# Fitting a nanobody to a ribbon-helix-helix protein

A binder at this site has to cover a greasy patch of helix surface that is bordered by charges. Burying nonpolar side chains generally pays, but stripping water from a charged group costs energy unless a suitable partner takes its place. The target posing this problem is a ribbon-helix-helix domain-containing protein from Hyphomicrobiales, and the binder is a nanobody of 116 residues.

Target sequence: MTIRKRSVSIAGHRTSFSLEDPFLEELKNLADRRGVSFAALVRTIDAKRPPDTNLSSALRLTVLDDLKARCNAATENATSVPGDAPSQPSGSRSGTSPSS

Starting nanobody: QVQLQESGGGLVQAGGSLRLSCVASGRTISDDAMVWFRQAPGKERKFVAAILLEYAELAESVKGRFTISRDNAKNTVHLQMNSLKPEDTAVYYCHSLETGGGGHYWGKGTQVTVSS

The two are predicted to dock like this:
């Protein structure tokens, strides 16, 4: 798995951490949803983390907590299964699909 | 074309163990967030556990009893359920989220029944 070193500016100093790409992408999406910059989100998480938890670990936990929240919100909608979608190119005009 | 198939459910006595598996086809799930949900009859679907890469989170009601893991060589996620209680009786569903805002996929579910 690819781990990428990143740096952000916190209180005028550059802070480095390493995250796997799937976690980094989810953390960026979280920043967007909260309406804050990526650096601001990292600063907030860094400031609140326990002293014995390194920053990368705190960032991962934040992503997992967000996942739990998002998955609960997403359970309302139908399962996406490619190939279950009706495909009727023969000009049926009933306005319904043969699938449920 | 992406399908998730759960297996390993069944009938077990309280205090027993089961191991659920969710096998994916149509895409590699190694970078997906993989989640187990459960739904008891007449109740809403509830979060059980999630894993992204090797990092996991569990619902408080199952911590210490359940473990989630993945086997990327087999494109599979597992839920090890120990010290089962009648309250764990439910249909268990596997759910996949592509990271970065991609698709969501659900399995058909596997029944777990815990008798007292």
């Amino acid at each position: 798995m690819t781990i990428r070193k990143r740096s952000v500016s916190i209180a005028g100093h550059r802070t480095s951490f390493s995250l796997e790409d799937p976690f980094l992408e989810e953390l960026k999406n979280l920043a967007d949803r909260r309406g804050v910059s990526f650096a601001a989100l990292v600063r907030t998480i860094d400031a609140k983390r326990p002293p014995d938890t390194n920053l990368s670990s705190a960032l991962r936990l934040t992503v997992l907590d967000d996942l739990k929240a998002r998955c609960n919100a997403a359970t309302e909608n139908a399962t996406s299964v490619p190939g279950d979608a009706p495909s009727q190119p023969s000009g049926s005009r009933s306005g319904t699909s043969p699938s449920s | 074309q992406v399908q998730l198939q759960e297996s390993g459910g069944g009938l077990v006595q309280a205090g027993g163990s089961l191991r659920l598996s969710c096998v994916a086809s149509g895409r590699t799930i190694s970078d997906d967030a993989m989640v187990w949900f459960r739904q008891a009859p007449g109740k809403e679907r509830k979060f059980v556990a999630a894993i992204l890469l090797e990092y996991a989170e569990l619902a408080e009601s199952v911590k210490g009893r359940f473990t989630i893991s993945r086997d990327n060589a087999k494109n599979t996620v597992h839920l090890q359920m120990n010290s089962l209680k009648p309250e764990d009786t439910a249909v268990y569903y596997c759910h996949s989220l592509e990271t970065g805002g991609g698709g969501h996929y659900w399995g058909k579910g596997t029944q777990v029944t815990v008798s007292s």

Nothing here comes from an experiment: all structures and effects on binding are computed. Residues are numbered sequentially along each chain, without an antibody numbering scheme.

At the start, the nanobody's CDR2 loop lays Leu52, Leu53 and Tyr55 around the target's Phe23. Its framework residues Phe37 and Phe47 rest on the target helix bearing Lys68, Cys71 and Thr75, while CDR3 reaches the target's Glu26. Each variant makes one change to the nanobody and is compared with the baseline, the best design so far.

## Asp31 to Phe

Changing Asp31 to Phe in CDR1 is predicted to diminish binding. The aspartate touches the target's Pro22, and although aromatic rings often stack well on proline, this variant cannot be placed reliably on the target. That leaves no new contacts to explain the result, and Asp31 stays.

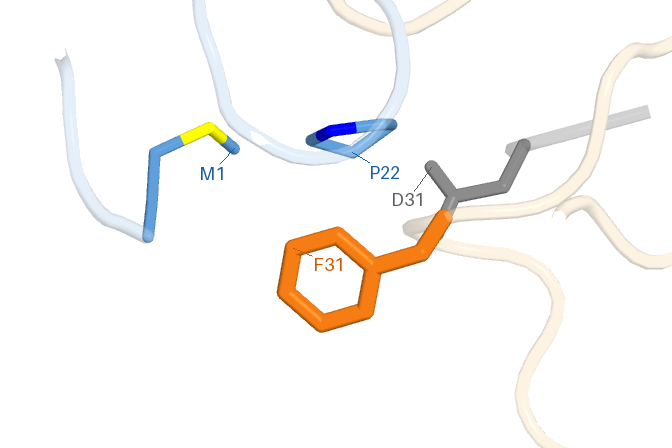
Asp31 to Phe near the target's Met1 and Pro22, with the old side chain in gray, the new one in orange and target residues in blue. Throughout, dashed lines are the polar contacts of just the one model drawn; the text counts only contacts that most of the models share.

## Tyr55 to Asp

Tyr55 to Asp, in CDR2, ranks far worse. Tyrosine hydrogen-bonds to the target's Glu20 and lies against its Phe23 and Arg60, whereas aspartate yields no dependable complex. Losing the ring and bringing a negative charge near that glutamate could both contribute.

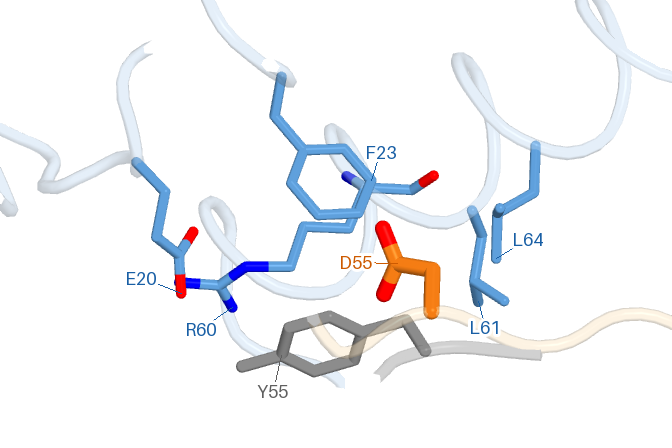
Tyr55 to Asp, overlaid on the baseline pose with the target's Glu20, Phe23 and Arg60.

## Leu52 to Ile

With Leu52 changed to Ile, the nanobody is predicted to bind far worse. Leucine rests on the target's Pro22 and Phe23, but its isomer leaves the binding mode uncertain. Isoleucine branches closer to the backbone, so shape is a likelier problem than hydrophobicity.

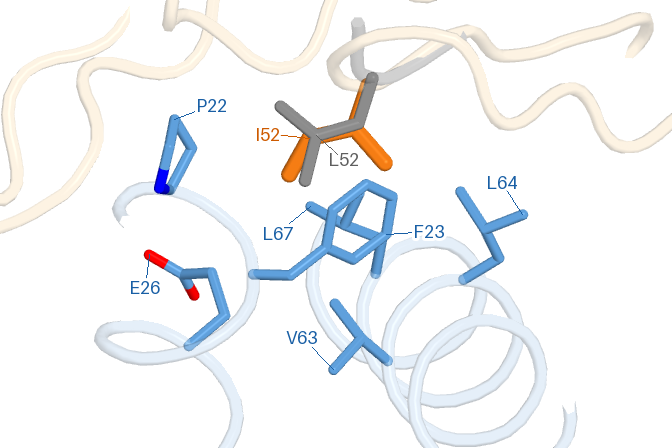
Leu52 to Ile, overlaid on the baseline pose with the target's Pro22, Phe23 and Leu67.

## Gly100 to Ser

The predicted effect of Gly100 to Ser, in CDR3, is negative. Glycine's backbone hydrogen-bonds to the target's Glu26, and with serine no clear docking emerges. Glycine allows backbone angles that other residues resist, which this loop may need.

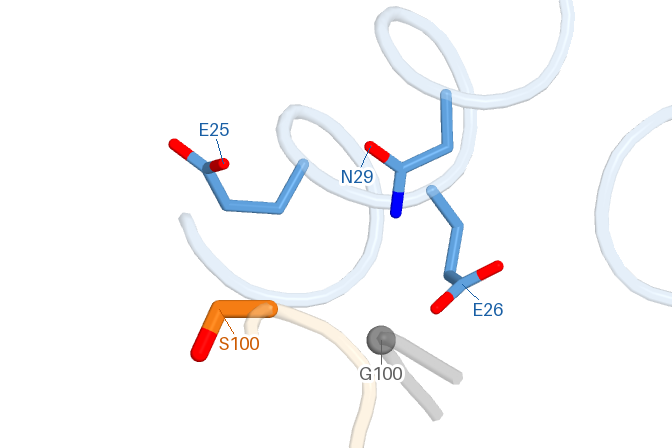
Gly100 to Ser beside the target's Glu25, Glu26 and Asn29.

## Tyr55 to Trp

Tyr55 to Trp ranks about the same, so the baseline keeps tyrosine. In a shifted pose, tryptophan still meets the target's Phe23 and Arg60 but lacks the hydrogen bond to its Glu20. This suggests that the aromatic face matters more than the hydroxyl.

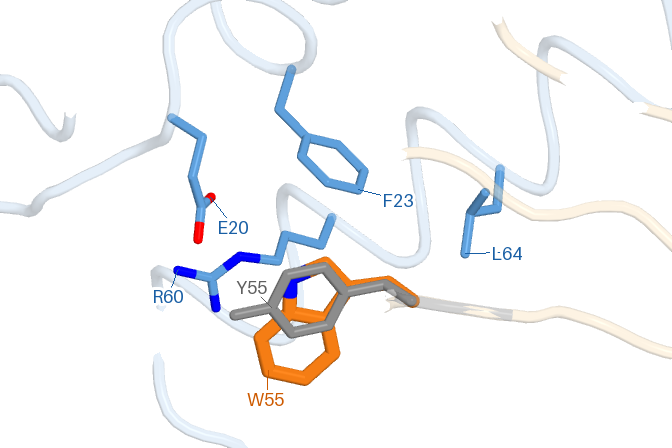
Tyr55 to Trp by the target's Glu20, Phe23 and Arg60, with the old binder overlaid on the new pose.

## Glu57 to Tyr

Changing Glu57 to Tyr in CDR2 is predicted to diminish binding. Glutamate lies along the target's Leu64 and Lys68, close to the like charge of its Asp65. Tyrosine removes that charge conflict, yet gives no trustworthy placement, perhaps because its ring is too bulky here.

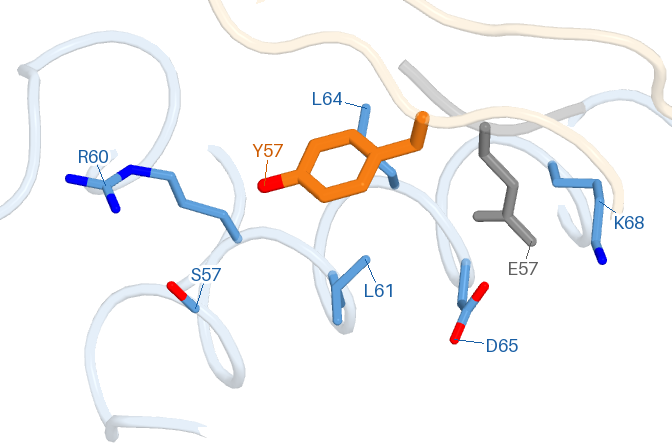
Glu57 to Tyr near the target's Leu64, Asp65 and Lys68.

## His104 to Trp

His104 to Trp, in CDR3, ranks worse. The histidine has no consistent contact with the target in this baseline, and the tryptophan variant's position is unresolved, so the contacts offer no explanation.

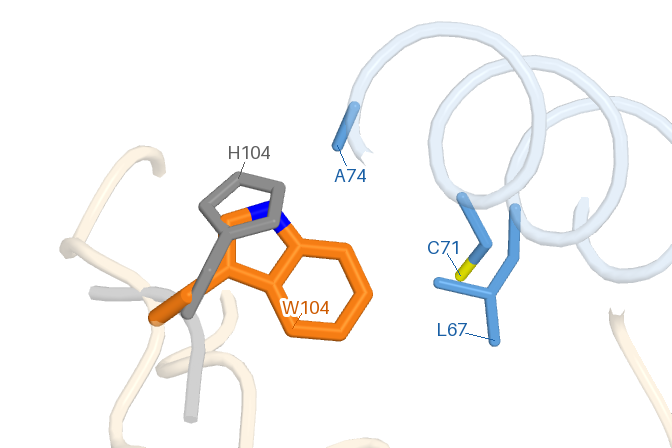
His104 to Trp with the target's Leu67, Cys71 and Ala74.

## Gly100 to Ile

For Gly100 to Ile, the predicted effect is negative. Where glycine offers its backbone to the target's Glu26, isoleucine leaves the complex poorly defined. A branched side chain may restrict the loop or crowd its approach.

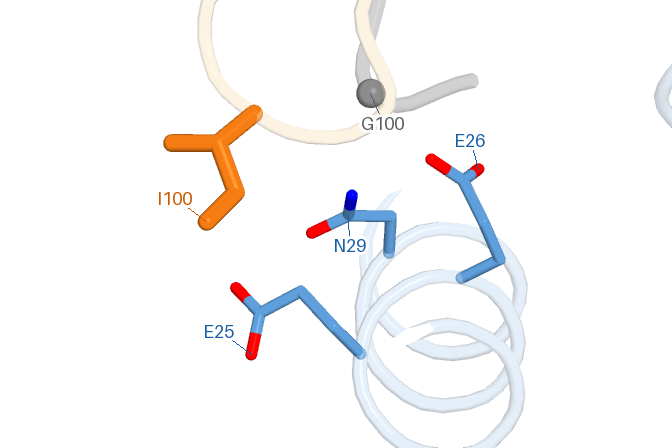
Gly100 to Ile near the target's Glu25, Glu26 and Asn29.

## Gly100 to Asp

The Gly100 to Asp variant is predicted to bind worse. No reliable arrangement replaces the one with glycine bonded to the target's Glu26. Charge repulsion may contribute, but neutral serine and isoleucine also rank worse, pointing to the loss of glycine itself.

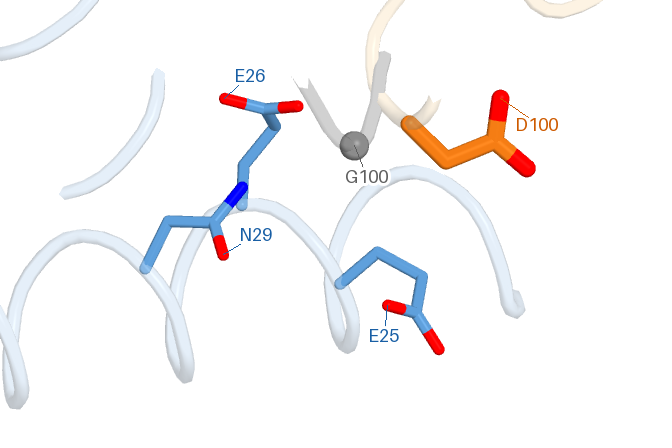
Gly100 to Asp, overlaid on the baseline pose with the target's Glu25, Glu26 and Asn29.

## Leu52 to Trp

Leu52 to Trp ranks worse. Leucine's fit against the target's Pro22 and Phe23 gives way to an uncertain binding mode. Tryptophan's fused rings may be more than this space can accommodate.

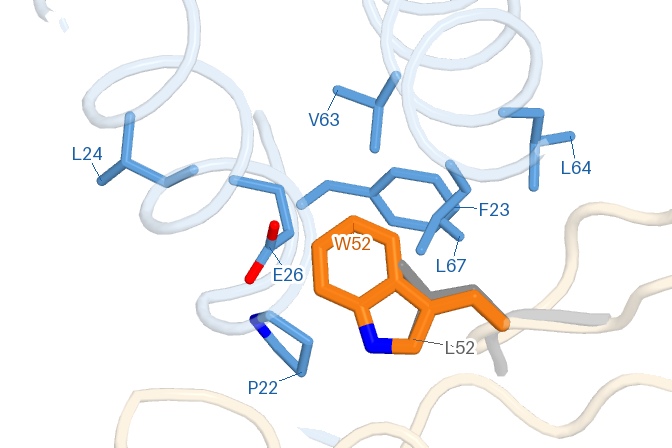
Leu52 to Trp, overlaid on the baseline pose with the target's Pro22, Phe23, Val63 and Leu67.

## Glu57 to Leu

Changing Glu57 to Leu is predicted to boost binding, and this variant becomes the baseline. The pose shifts, and leucine keeps the contacts with the target's Leu64 and Lys68 without holding a negative charge near its Asp65.

Relief of repulsion is a plausible part of the gain. Tyrosine also removes the charge and ranks worse, however, so leucine's smaller, aliphatic shape probably matters too.

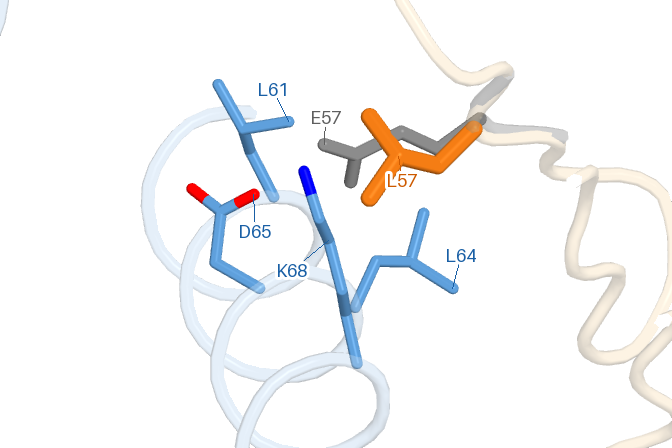
Glu57 to Leu by the target's Leu64, Asp65 and Lys68, with the old binder overlaid on the new pose.

## Tyr55 to Gly

Against the baseline carrying Leu57, Tyr55 to Gly ranks far worse. Here tyrosine leans on the target's Phe23 and Arg60 without its earlier hydrogen bond, and glycine gives no convincing complex. The ring's packing seems valuable in itself, though glycine may also loosen the loop.

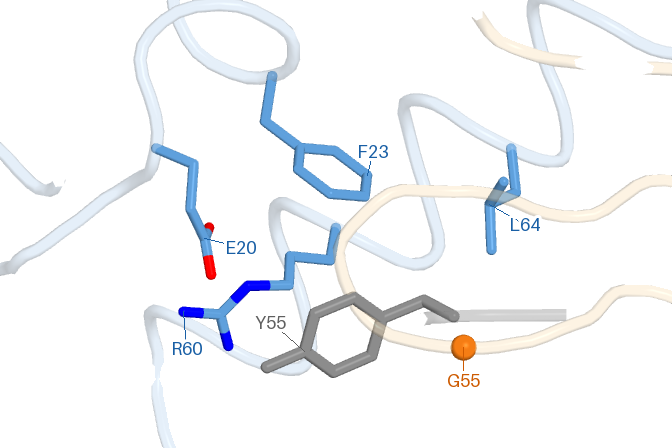
Tyr55 to Gly, overlaid on the baseline pose with the target's Glu20, Phe23 and Arg60.

## Tyr55 to Arg

The predicted effect of Tyr55 to Arg is strongly negative. Arginine could in principle pair with the target's Glu20, but no dependable pose appears. Trading the ring that meets the target's Phe23 and Arg60 for a positive charge may both cost packing and repel that arginine.

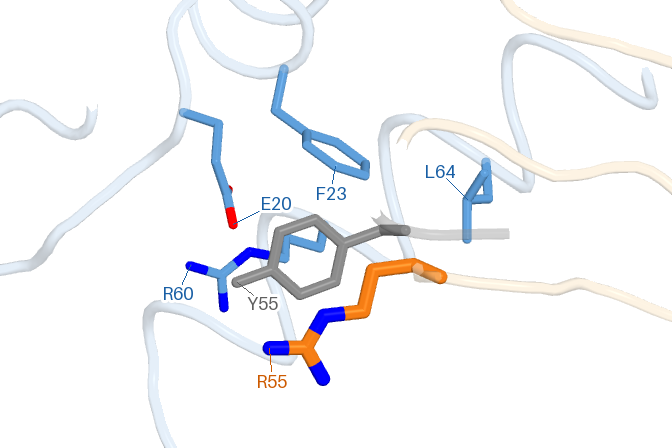
Tyr55 to Arg among the target's Glu20, Phe23 and Arg60.

## Tyr55 to Ile

With Tyr55 changed to Ile, the nanobody is predicted to bind far worse. Isoleucine provides no reliable substitute for the ring's contacts with the target's Phe23 and Arg60, as the docking is uncertain. Hydrophobicity alone appears insufficient: among these replacements, only aromatic tryptophan holds level.

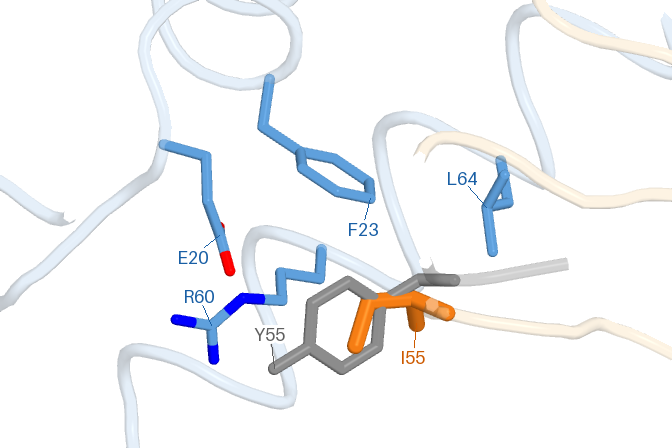
Tyr55 to Ile beside the target's Phe23, Arg60 and Leu64.

## Gly100 to Lys

Gly100 to Lys is predicted to diminish binding. In a shifted pose, lysine touches the target's Glu25, but the backbone hydrogen bond to its Glu26 is gone. Even a charge suited to this acidic patch does not seem to make up for losing glycine.

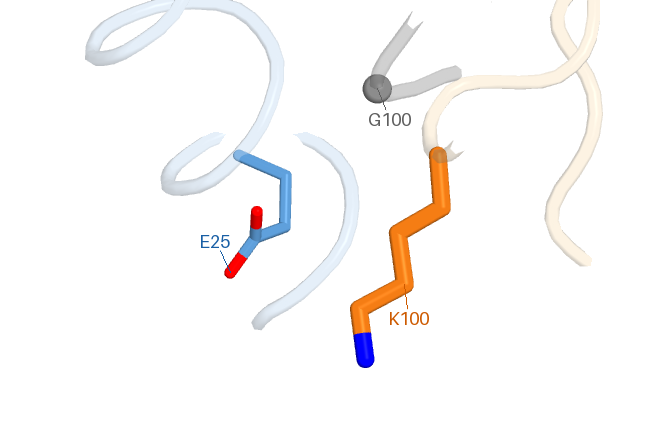
Gly100 to Lys by the target's Glu25, with the old binder overlaid on the new pose.

## Leu52 to Phe

Leu52 to Phe ranks better and joins Leu57 in the baseline. Before the change, leucine touches only the target's Phe23. Phenylalanine keeps that contact and also reaches the target's Pro22, Glu26, Val63 and Leu67. Its flat ring seems to bridge the two helices in a way that isoleucine and the larger tryptophan do not, although those changes were made on the earlier baseline.

The nanobody also shifts. Its Val35 now meets the target's Cys71, its Leu97 meets the target's Arg70, and its Tyr55 hydrogen-bonds to the target's Arg60, while its Asp31 leaves the target's Pro22. Some of the benefit may come from this wider adjustment.

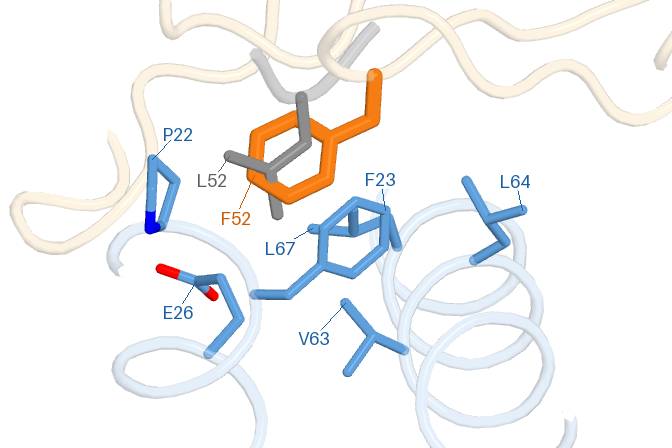
Leu52 to Phe among the target's Pro22, Phe23, Glu26, Val63 and Leu67.

## His95 to Phe

The His95 to Phe variant is predicted to bind worse, so this CDR3 position keeps histidine. Both side chains touch the target's Cys71, and phenylalanine adds its Ala74. The nanobody's His104 also gains contact with the target's Ser87, including a hydrogen bond to that residue's backbone. These added contacts do not explain the decline.

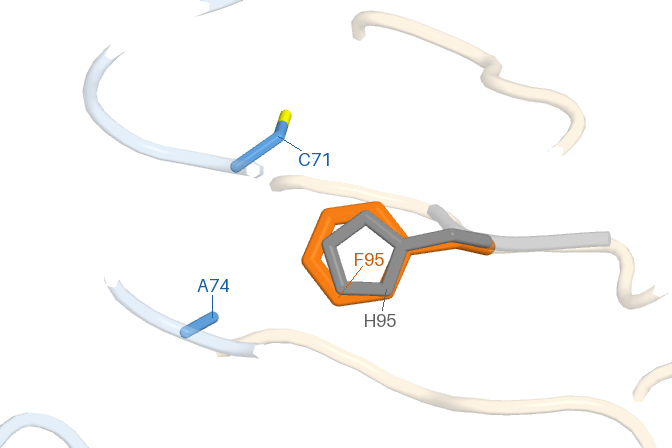
His95 to Phe beside the target's Cys71 and Ala74.

## Glu98 to Asp

The predicted effect of Glu98 to Asp, in CDR3, is positive, and the baseline takes it on alongside Phe52 and Leu57. Neither acid touches the target consistently. The pose shifts, and the nanobody's Gly100 loses its backbone hydrogen bond to the target's Glu26, so the contacts leave the gain unexplained. The shorter side chain may alter how the loop settles.

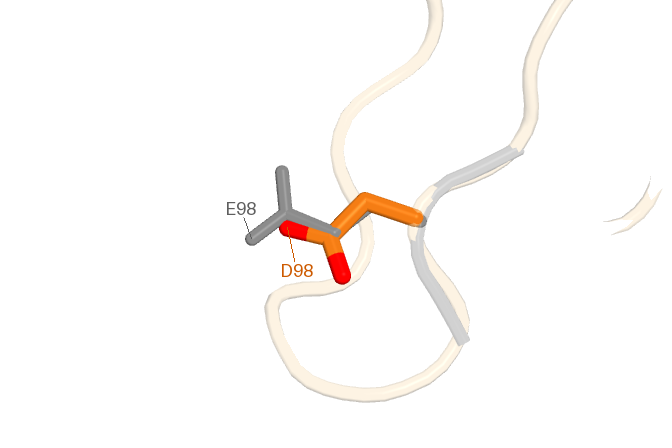
Glu98 to Asp, with the old binder overlaid on the new pose and no target residue near enough to draw.

## Glu54 to Pro

Glu54 to Pro, in CDR2, ranks far worse and is not kept. Glutamate sits near the like charge of the target's Glu20, while proline makes no lasting contact. The pose shifts, bringing the nanobody's Phe52 against the target's Leu64. None of this accounts for the drop, but proline's rigid backbone may distort the loop between the nanobody's Leu53 and Tyr55.

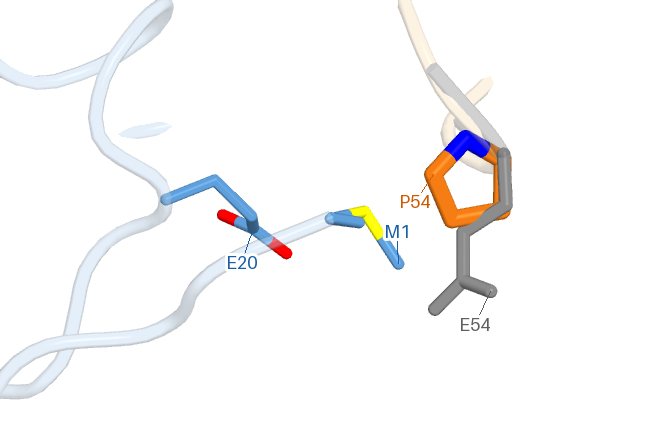
Glu54 to Pro near the target's Met1 and Glu20.

## What this target wants from a binder

The best design combines Leu52 to Phe, Glu57 to Leu and Glu98 to Asp. It ranks far better than the starting nanobody, and its interface is predicted with confidence.

Final nanobody: QVQLQESGGGLVQAGGSLRLSCVASGRTISDDAMVWFRQAPGKERKFVAAIFLEYALLAESVKGRFTISRDNAKNTVHLQMNSLKPEDTAVYYCHSLDTGGGGHYWGKGTQVTVSS

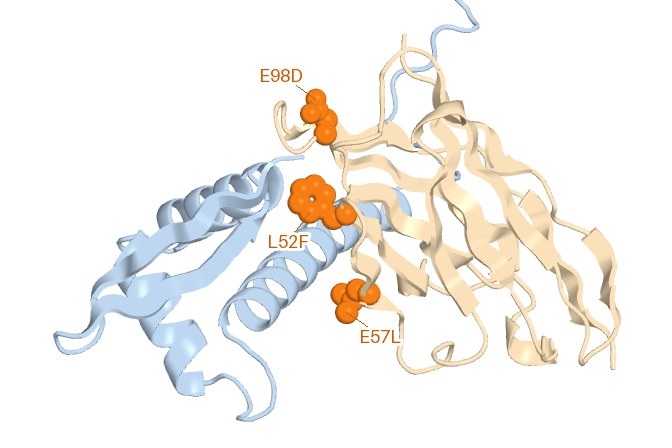
The final complex, with the target in pale blue, the nanobody in pale orange and its changed side chains, Phe52, Leu57 and Asp98, as orange spheres.

The predictions favor a CDR2 loop that fits closely around the target's Phe23 and the neighboring helix. That means phenylalanine at nanobody position 52, reaching the target's Val63 and Leu67; an aromatic ring at 55, against its Phe23 and Arg60; and a medium-sized aliphatic residue at 57, along its Leu64 and Lys68.

The nanobody's Leu53 covers the target's Pro22 and Phe23, while its framework residues Phe37, Phe47 and Trp106, with His95 and Leu97 of CDR3, extend the interface along the target helix from Lys68 to Thr75. Of these, only His95 is varied here. In CDR3, the predictions prefer glycine at 100, aspartate over glutamate at 98, and histidine over the larger rings tried at 95 and 104.

They argue against a nonaromatic residue at 55, isoleucine or tryptophan at 52, tyrosine at 57, phenylalanine at 31 and proline at 54. On this surface, extra bulk or the removal of a charge conflict appears to help only when the new side chain's shape also fits.